The target is the probable Brix domain-containing ribosomal biogenesis protein of Methanothermobacter, or possibly one domain of it: MLLTTSRKPSQRTRSFSQRLSRIMGWRYINRGKMSLRDVLIEARGPVAVVSERHGNPARITFLDERGGERGYILFNPSFEMKKPELADKAVRVSSCPPGSEGLCNLMGLEVDESSSRDAWSIRTDEEYAWVMELMDARGTPAGFKLLIRDFRVGE

The starting design is a 66-residue minibinder: MTPAEQMLAAYDFYLRNFTARQFGEIIERNPGEVEALEREAAAGDPDMQSAADAVEDIQELMELLQ

Predicted starting complex, target first:
Amino acid sequence: MLLTTSRKPSQRTRSFSQRLSRIMGWRYINRGKMSLRDVLIEARGPVAVVSERHGNPARITFLDERGGERGYILFNPSFEMKKPELADKAVRVSSCPPGSEGLCNLMGLEVDESSSRDAWSIRTDEEYAWVMELMDARGTPAGFKLLIRDFRVGE
Amino acid sequence: MTPAEQMLAAYDFYLRNFTARQFGEIIERNPGEVEALEREAAAGDPDMQSAADAVEDIQELMELLQ
């Protein structure tokens, strides 16, 4: 997976995208002046693009290698300025609760039920459809969340 | 609403609901509104700029899938 942003992203969107790519073990590139075709050629594989509104990350669009839409995630980020110290370069998910399987699939998450590793926690919420929260190896919140309003798999 | 504001509202819907194809169809059907959005973005409006950048990406995706 190659992660990038829309053009001229805010610092908050760049920071979010860089941190997400490190958590996921995705390759990150600065968008610069690259066209989306340039991004697809550079990736030679699937692409995720972070779009923003009012300088805040708001949507991740997942593209196949031909630029076809694999799906999207609509969300508000919540993350601390302090970067978490992670043991794993590609954080897994502790489980994919019923109804979240498509979300896990879009992100390419592998399930790891081990309590001794860093992991995404996916849960339901009163305000958001889903919350994805990064947990450290001790099971403590690591200060990085996606507050997910909706996601869609496919066109 | 101005034509530029109409396209900005469509971008807001894209961020909430639409697939890239659905947004692309709106873009293709509304060339005057796209031109107005691009002029406002060039004038330095940051909200119009975010939407215009997305419109360019979606137009490119629509071309690639043809």

The site is rich in arginine. The binder's first helix and following loop lie against target strands bearing Arg53, Arg59 and Tyr72. Its fourth helix reaches the target's Arg7, Arg31, Arg37 and hydrophobic Leu36 and Leu63.

All structures and effects on binding here are computed, not measured. Each design is made from, and compared with, the best so far, called the incumbent. Residues are the binder's unless assigned to the target.

## Design 1: Asp12 and Leu15

Asp12→Pro with Leu15→Glu comes out far behind in the prediction. Asp12 ordinarily forms a salt bridge with target Arg53, while Leu15 rests against target Arg53 and Arg59. The variant cannot be placed reliably. Proline may distort the first helix, and glutamate may sacrifice nonpolar contact.

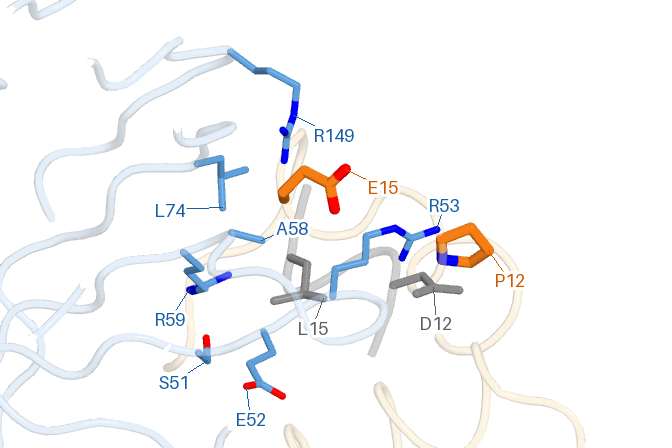
Asp12→Pro and Leu15→Glu near target Arg53 and Arg59, with old side chains gray, new ones orange and target residues blue. Here and below, any dashes link polar atoms that lie close in one sampled model; only those that persist from model to model count as bonds in the text.

## Design 2: Phe18 and Thr19

Phe18→Tyr with Thr19→Ser improves predicted binding and becomes the incumbent. Loop residue 18 keeps its backbone hydrogen bond to target Arg59. Ser19 gives up threonine's contact with target Arg152 and only grazes the surface. These contacts do not explain the gain.

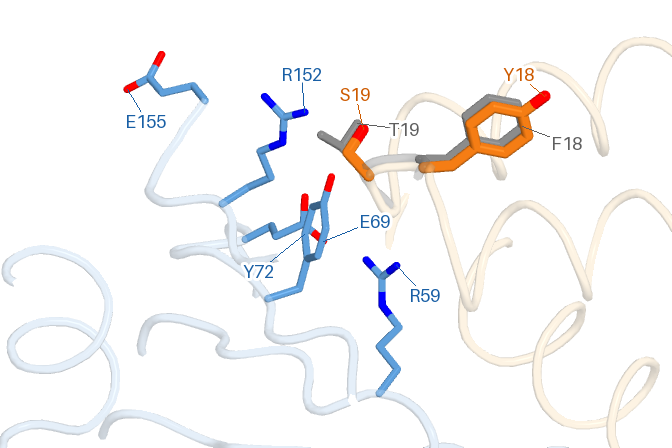
Phe18→Tyr and Thr19→Ser near target Arg59, Tyr72 and Arg152.

## Design 3: Ser19 and Glu60

Ser19→Tyr with Glu60→His is predicted to be very harmful. In the incumbent's fourth helix, Glu60 hydrogen-bonds to target Ser35 and the backbone of target Leu36 and Arg37. The variant has no dependable binding geometry. Histidine probably cannot replace the carboxylate, though tyrosine could also crowd the loop.

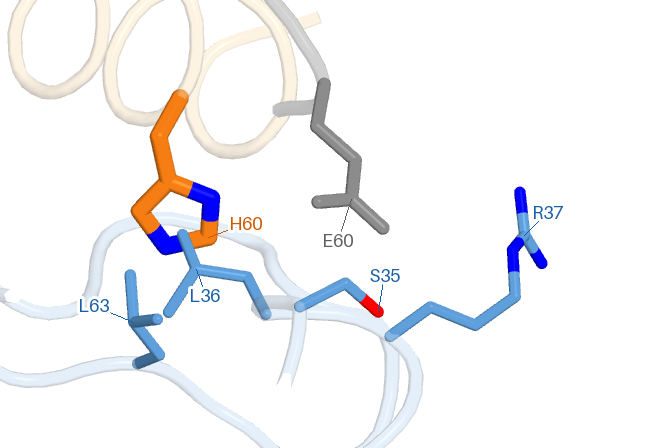
Glu60→His laid onto the incumbent's pose, near target Ser35, Leu36 and Arg37.

## Design 4: Leu61

Leu61→Phe is inferior by the score. Leucine fits against target Leu36, Leu63 and Gly67, whereas phenylalanine trades target Leu36 for target Glu69. Asp57 and Leu64 also lose packing, suggesting that the larger ring nudges the fourth helix aside.

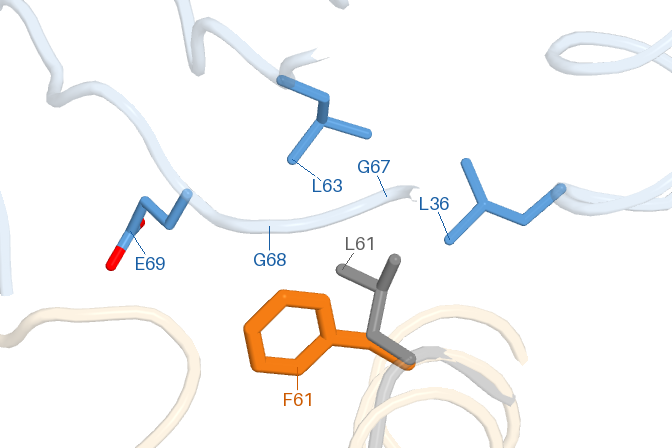
Leu61→Phe among target Leu36, Leu63, Gly67 and Glu69.

## Design 5: Ala20 and Asp53

With Ala20→Thr and Asp53→Pro, predicted binding is sharply reduced. The incumbent's Ala20 backbone hydrogen-bonds to target Glu69, and Asp53 leans on target Arg7. The new contacts are uncertain. Proline lacks the amide hydrogen needed within a helix, making it the likelier cause.

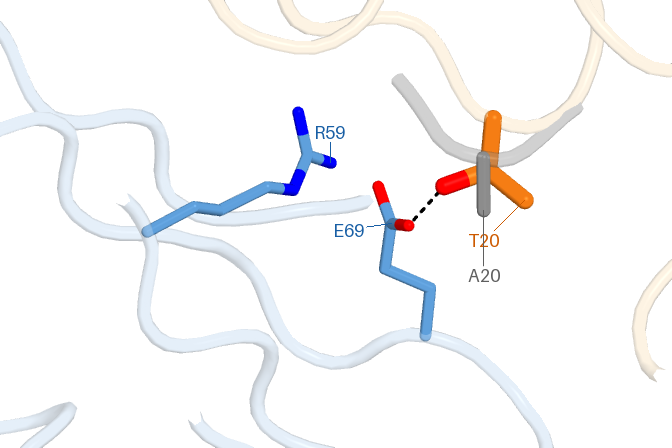
Ala20→Thr beside target Arg59 and Glu69.

## Design 6: Asp47 and Leu61

Asp47→Arg with Leu61→His is far inferior by the score, and no trustworthy arrangement emerges. The pair replaces a hydrogen-bond partner of target His54 with a positive residue and puts a polar ring where leucine meets target Leu36 and Leu63. Either could be costly.

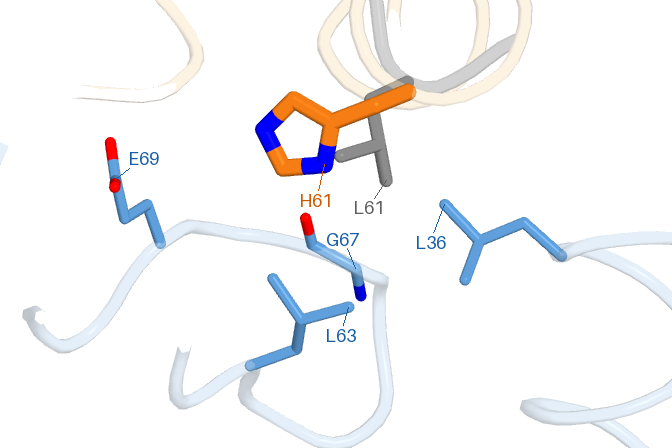
Leu61→His near target Leu36 and Leu63.

## Design 7: Ser50

Ser50→Glu is predicted to boost binding and is carried forward. Serine only brushes target Glu52, but glutamate reaches from the fourth helix to lie against target Arg53 and form a salt bridge. Asp53 also pairs with target Lys8. These gains apparently outweigh repulsion from target Glu52.

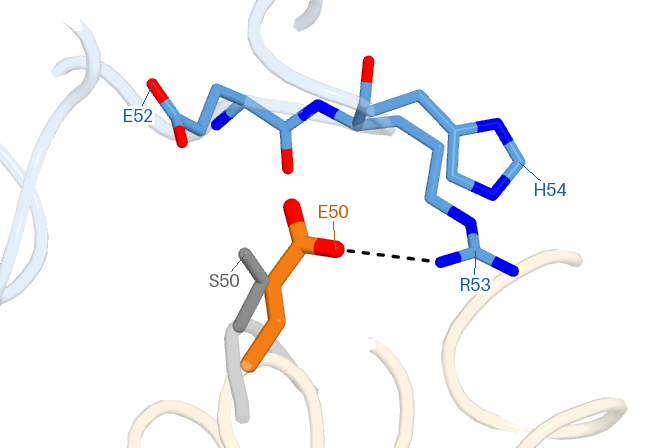
Ser50→Glu beside target Glu52, Arg53 and His54.

## Design 8: Asp57

Asp57→Phe is predicted to diminish binding greatly. Aspartate forms salt bridges with target Arg7 and Arg31 and touches target Leu36. The variant's placement is unresolved, plausibly because an uncharged ring cannot satisfy those arginines.

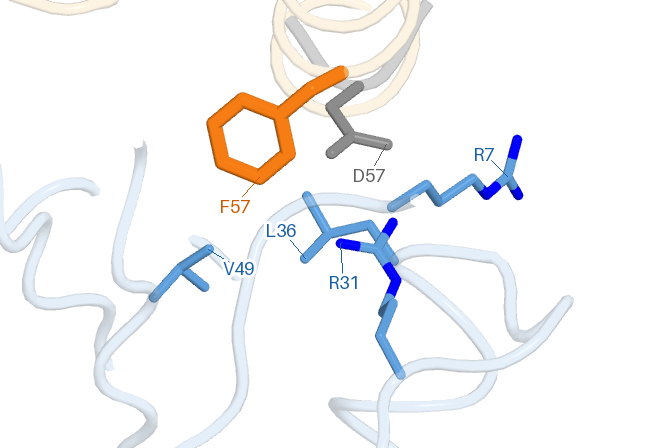
Asp57→Phe among target Arg7, Arg31 and Leu36.

## Design 9: Ala20

Ala20→Val comes out ahead in the prediction and joins the incumbent. This second-helix residue retains its backbone hydrogen bond to target Glu69 and now also nestles against it. The added surface contact probably accounts for the benefit.

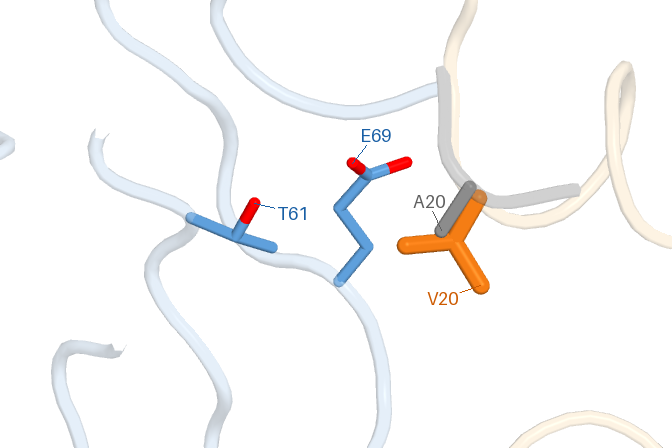
Ala20→Val beside target Thr61 and Glu69.

## Design 10: Tyr18

Tyr18→Leu leaves predicted binding essentially unchanged, so tyrosine stays. Both residues hydrogen-bond to target Arg59 through the backbone, which may explain why the ring is dispensable.

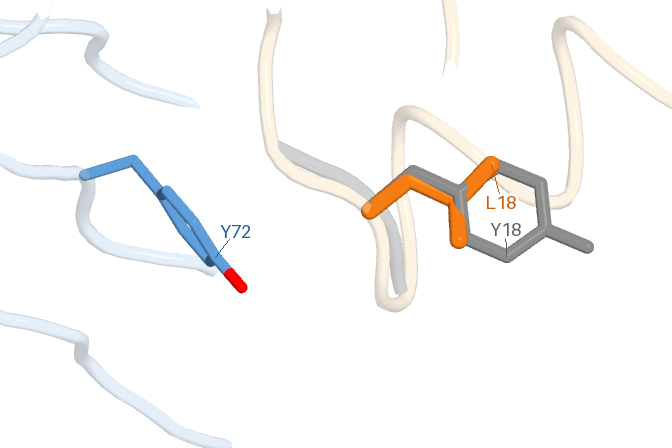
Tyr18→Leu near target Tyr72.

## Design 11: Asn17 and Glu56

Asn17→Gly with Glu56→Lys is superior by the score, and both are kept. Gly17 preserves the backbone hydrogen bond to target Tyr72. Position 56 loses its salt bridge to target Arg7, as does Asp53 to target Lys8. However, Tyr14 gains a hydrogen bond to target Thr61, and Glu50 to the backbone of target His54. Glycine may let the loop settle better, but neither mutation is tested alone.

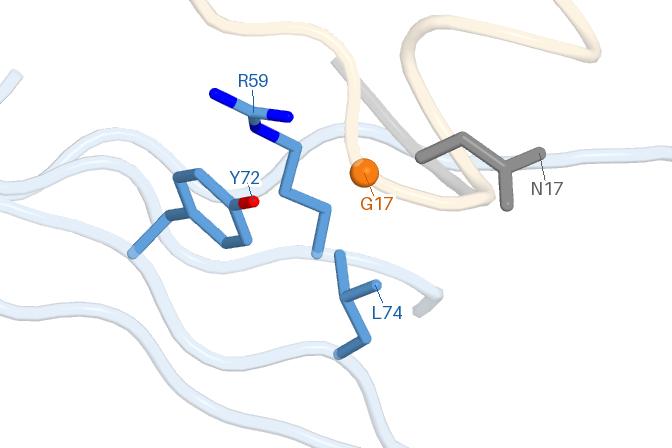
Asn17→Gly near target Arg59, Tyr72 and Leu74.

## Design 12: Glu50 and Lys56

Glu50→Asp with Lys56→Tyr comes out behind in the prediction. The shorter Asp50 keeps the salt bridge to target Arg53 but loses packing there and on target Glu52, plus a hydrogen bond to target Gly55. Tyr56 settles against target Arg7, which trades salt bridges with Asp57 and Glu60 for one with Asp53. Either rearrangement could be responsible.

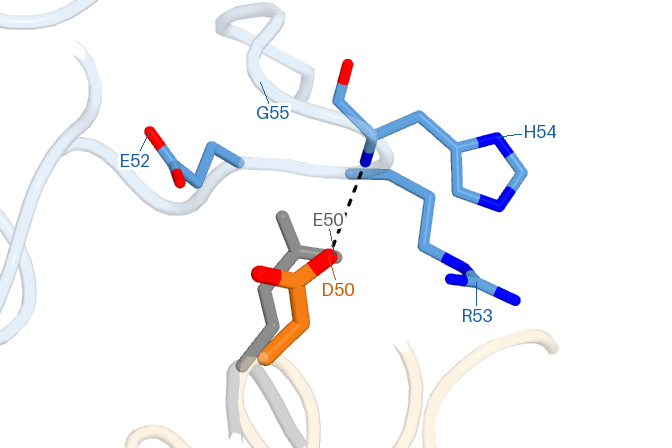
Glu50→Asp beside target Glu52, Arg53, His54 and Gly55.

## Design 13: Ser19 and Ala54

Ser19→Thr with Ala54→Glu is predicted to be harmless but offers no advantage, so the incumbent stands. Thr19 regains contact with target Arg152, and Glu54 hydrogen-bonds to target Ser51, where alanine has no consistent partner. Extra contacts need not improve an interface.

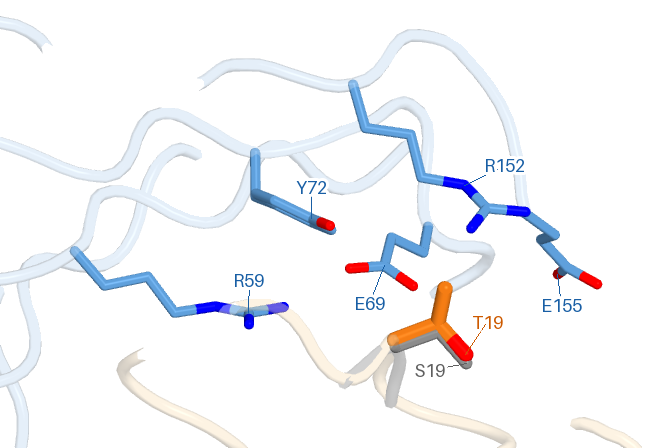
Ser19→Thr near target Arg59, Glu69 and Arg152.

## Design 14: Ser19

With Ser19→Thr alone, predicted binding is about unchanged, and serine remains. Threonine again reaches target Arg152 to little effect. This suggests that Glu54 is also neutral in design 13, and hints that design 2 owes more to Tyr18, although the background differs.

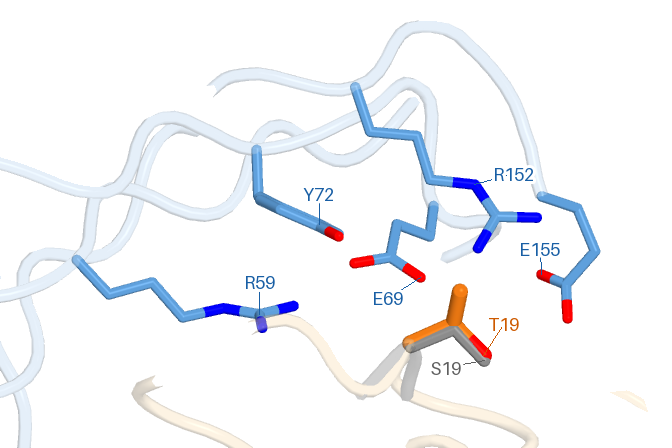
Ser19→Thr with target Glu69, Tyr72 and Arg152.

## Design 15: Leu8 and Tyr18

Leu8→Arg with Tyr18→Leu is predicted to be helpful and becomes the incumbent. In the first helix, Arg8 only skims the target, as leucine does, and Leu18 keeps the backbone bond to target Arg59. Target Arg53 loses its salt bridges to Asp12, Asp47 and Glu50 and now lies near the binder's like-charged Arg16. The contacts leave this improvement unexplained.

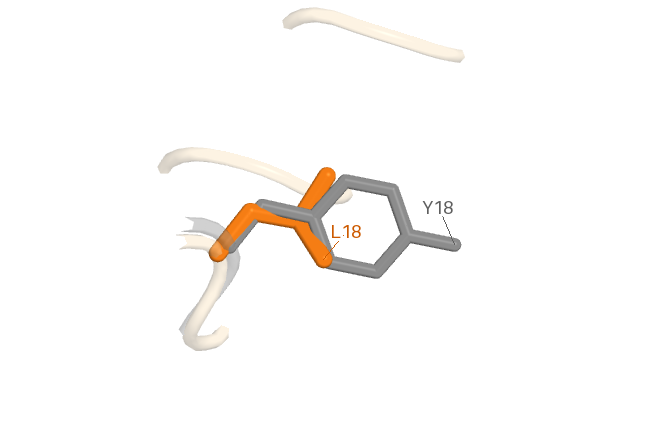
Tyr18→Leu, with no target residue close enough to be drawn.

## Design 16: Arg8

Arg8→Ser comes out about level in the prediction and is not adopted. Serine replaces a glancing contact with hydrogen bonds to target Arg53, and Asp12 recovers its salt bridge there. Positive charge at position 8 therefore seems unnecessary.

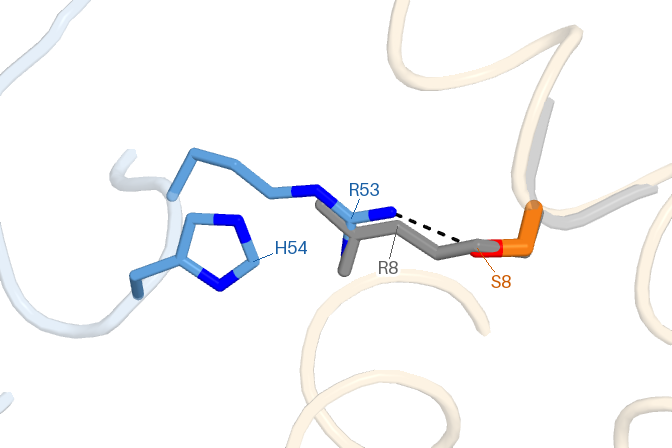
Arg8→Ser beside target Arg53 and His54.

## Design 17: Asp57

Asp57→Ile greatly reduces predicted binding and is dropped. Isoleucine touches target Arg31 but forfeits the salt bridges to target Arg7 and Arg31, and new contacts from Asp12 and Asp53 do not compensate. As with phenylalanine, the missing negative charge is the likely cause.

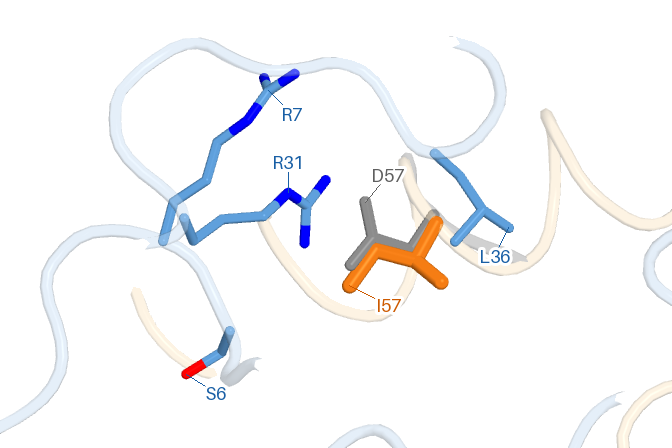
Asp57→Ile among target Ser6, Arg7, Arg31 and Leu36.

## What the predictions favor

Design 15 is the best overall, far ahead of the start in the prediction: MTPAEQMRAAYDFYLRGLSVRQFGEIIERNPGEVEALEREAAAGDPDMQEAADAVKDIQELMELLQ

It carries Leu8→Arg, Asn17→Gly, Phe18→Leu, Thr19→Ser, Ala20→Val, Ser50→Glu and Glu56→Lys, and its interface is modelled with confidence.

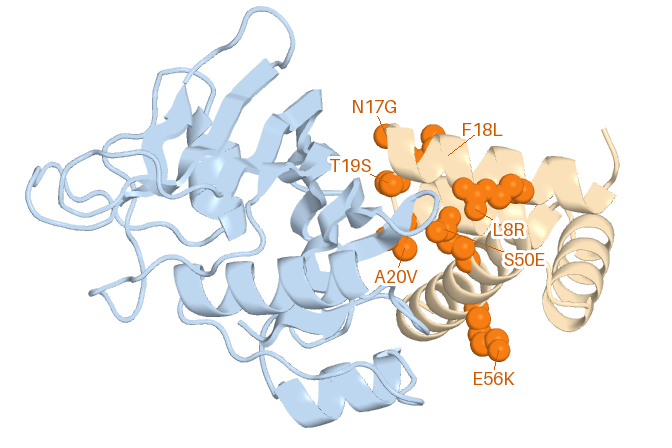
The final complex, with the target pale blue, the binder pale orange and side chains that differ from the start as orange spheres.

The predictions favor well-placed acids along the fourth helix. The clearest case is Asp57, facing target Arg7 and Arg31. Position 50 benefits from glutamate's reach toward target Arg53 and the adjoining backbone. Glu60 appears suited to target Ser35, Leu36 and Arg37, though it is only changed in a pair.

Moderately sized nonpolar residues complement these acids: Leu61 against target Leu36 and Leu63, Val20 against target Glu69, and probably Leu15 against target Arg53 and Arg59. Tyr11 and Tyr14 supply hydrogen bonds but are never varied. Gly17 and Leu18 engage the target through their backbones, and positions 8, 18 and 19 allow some choice of side chain.

The predictions disfavor hydrophobic replacements for Asp57 and rings at position 61. Paired mutations also argue, less directly, against proline within the contacting helices, shortening Glu50 or replacing Glu60.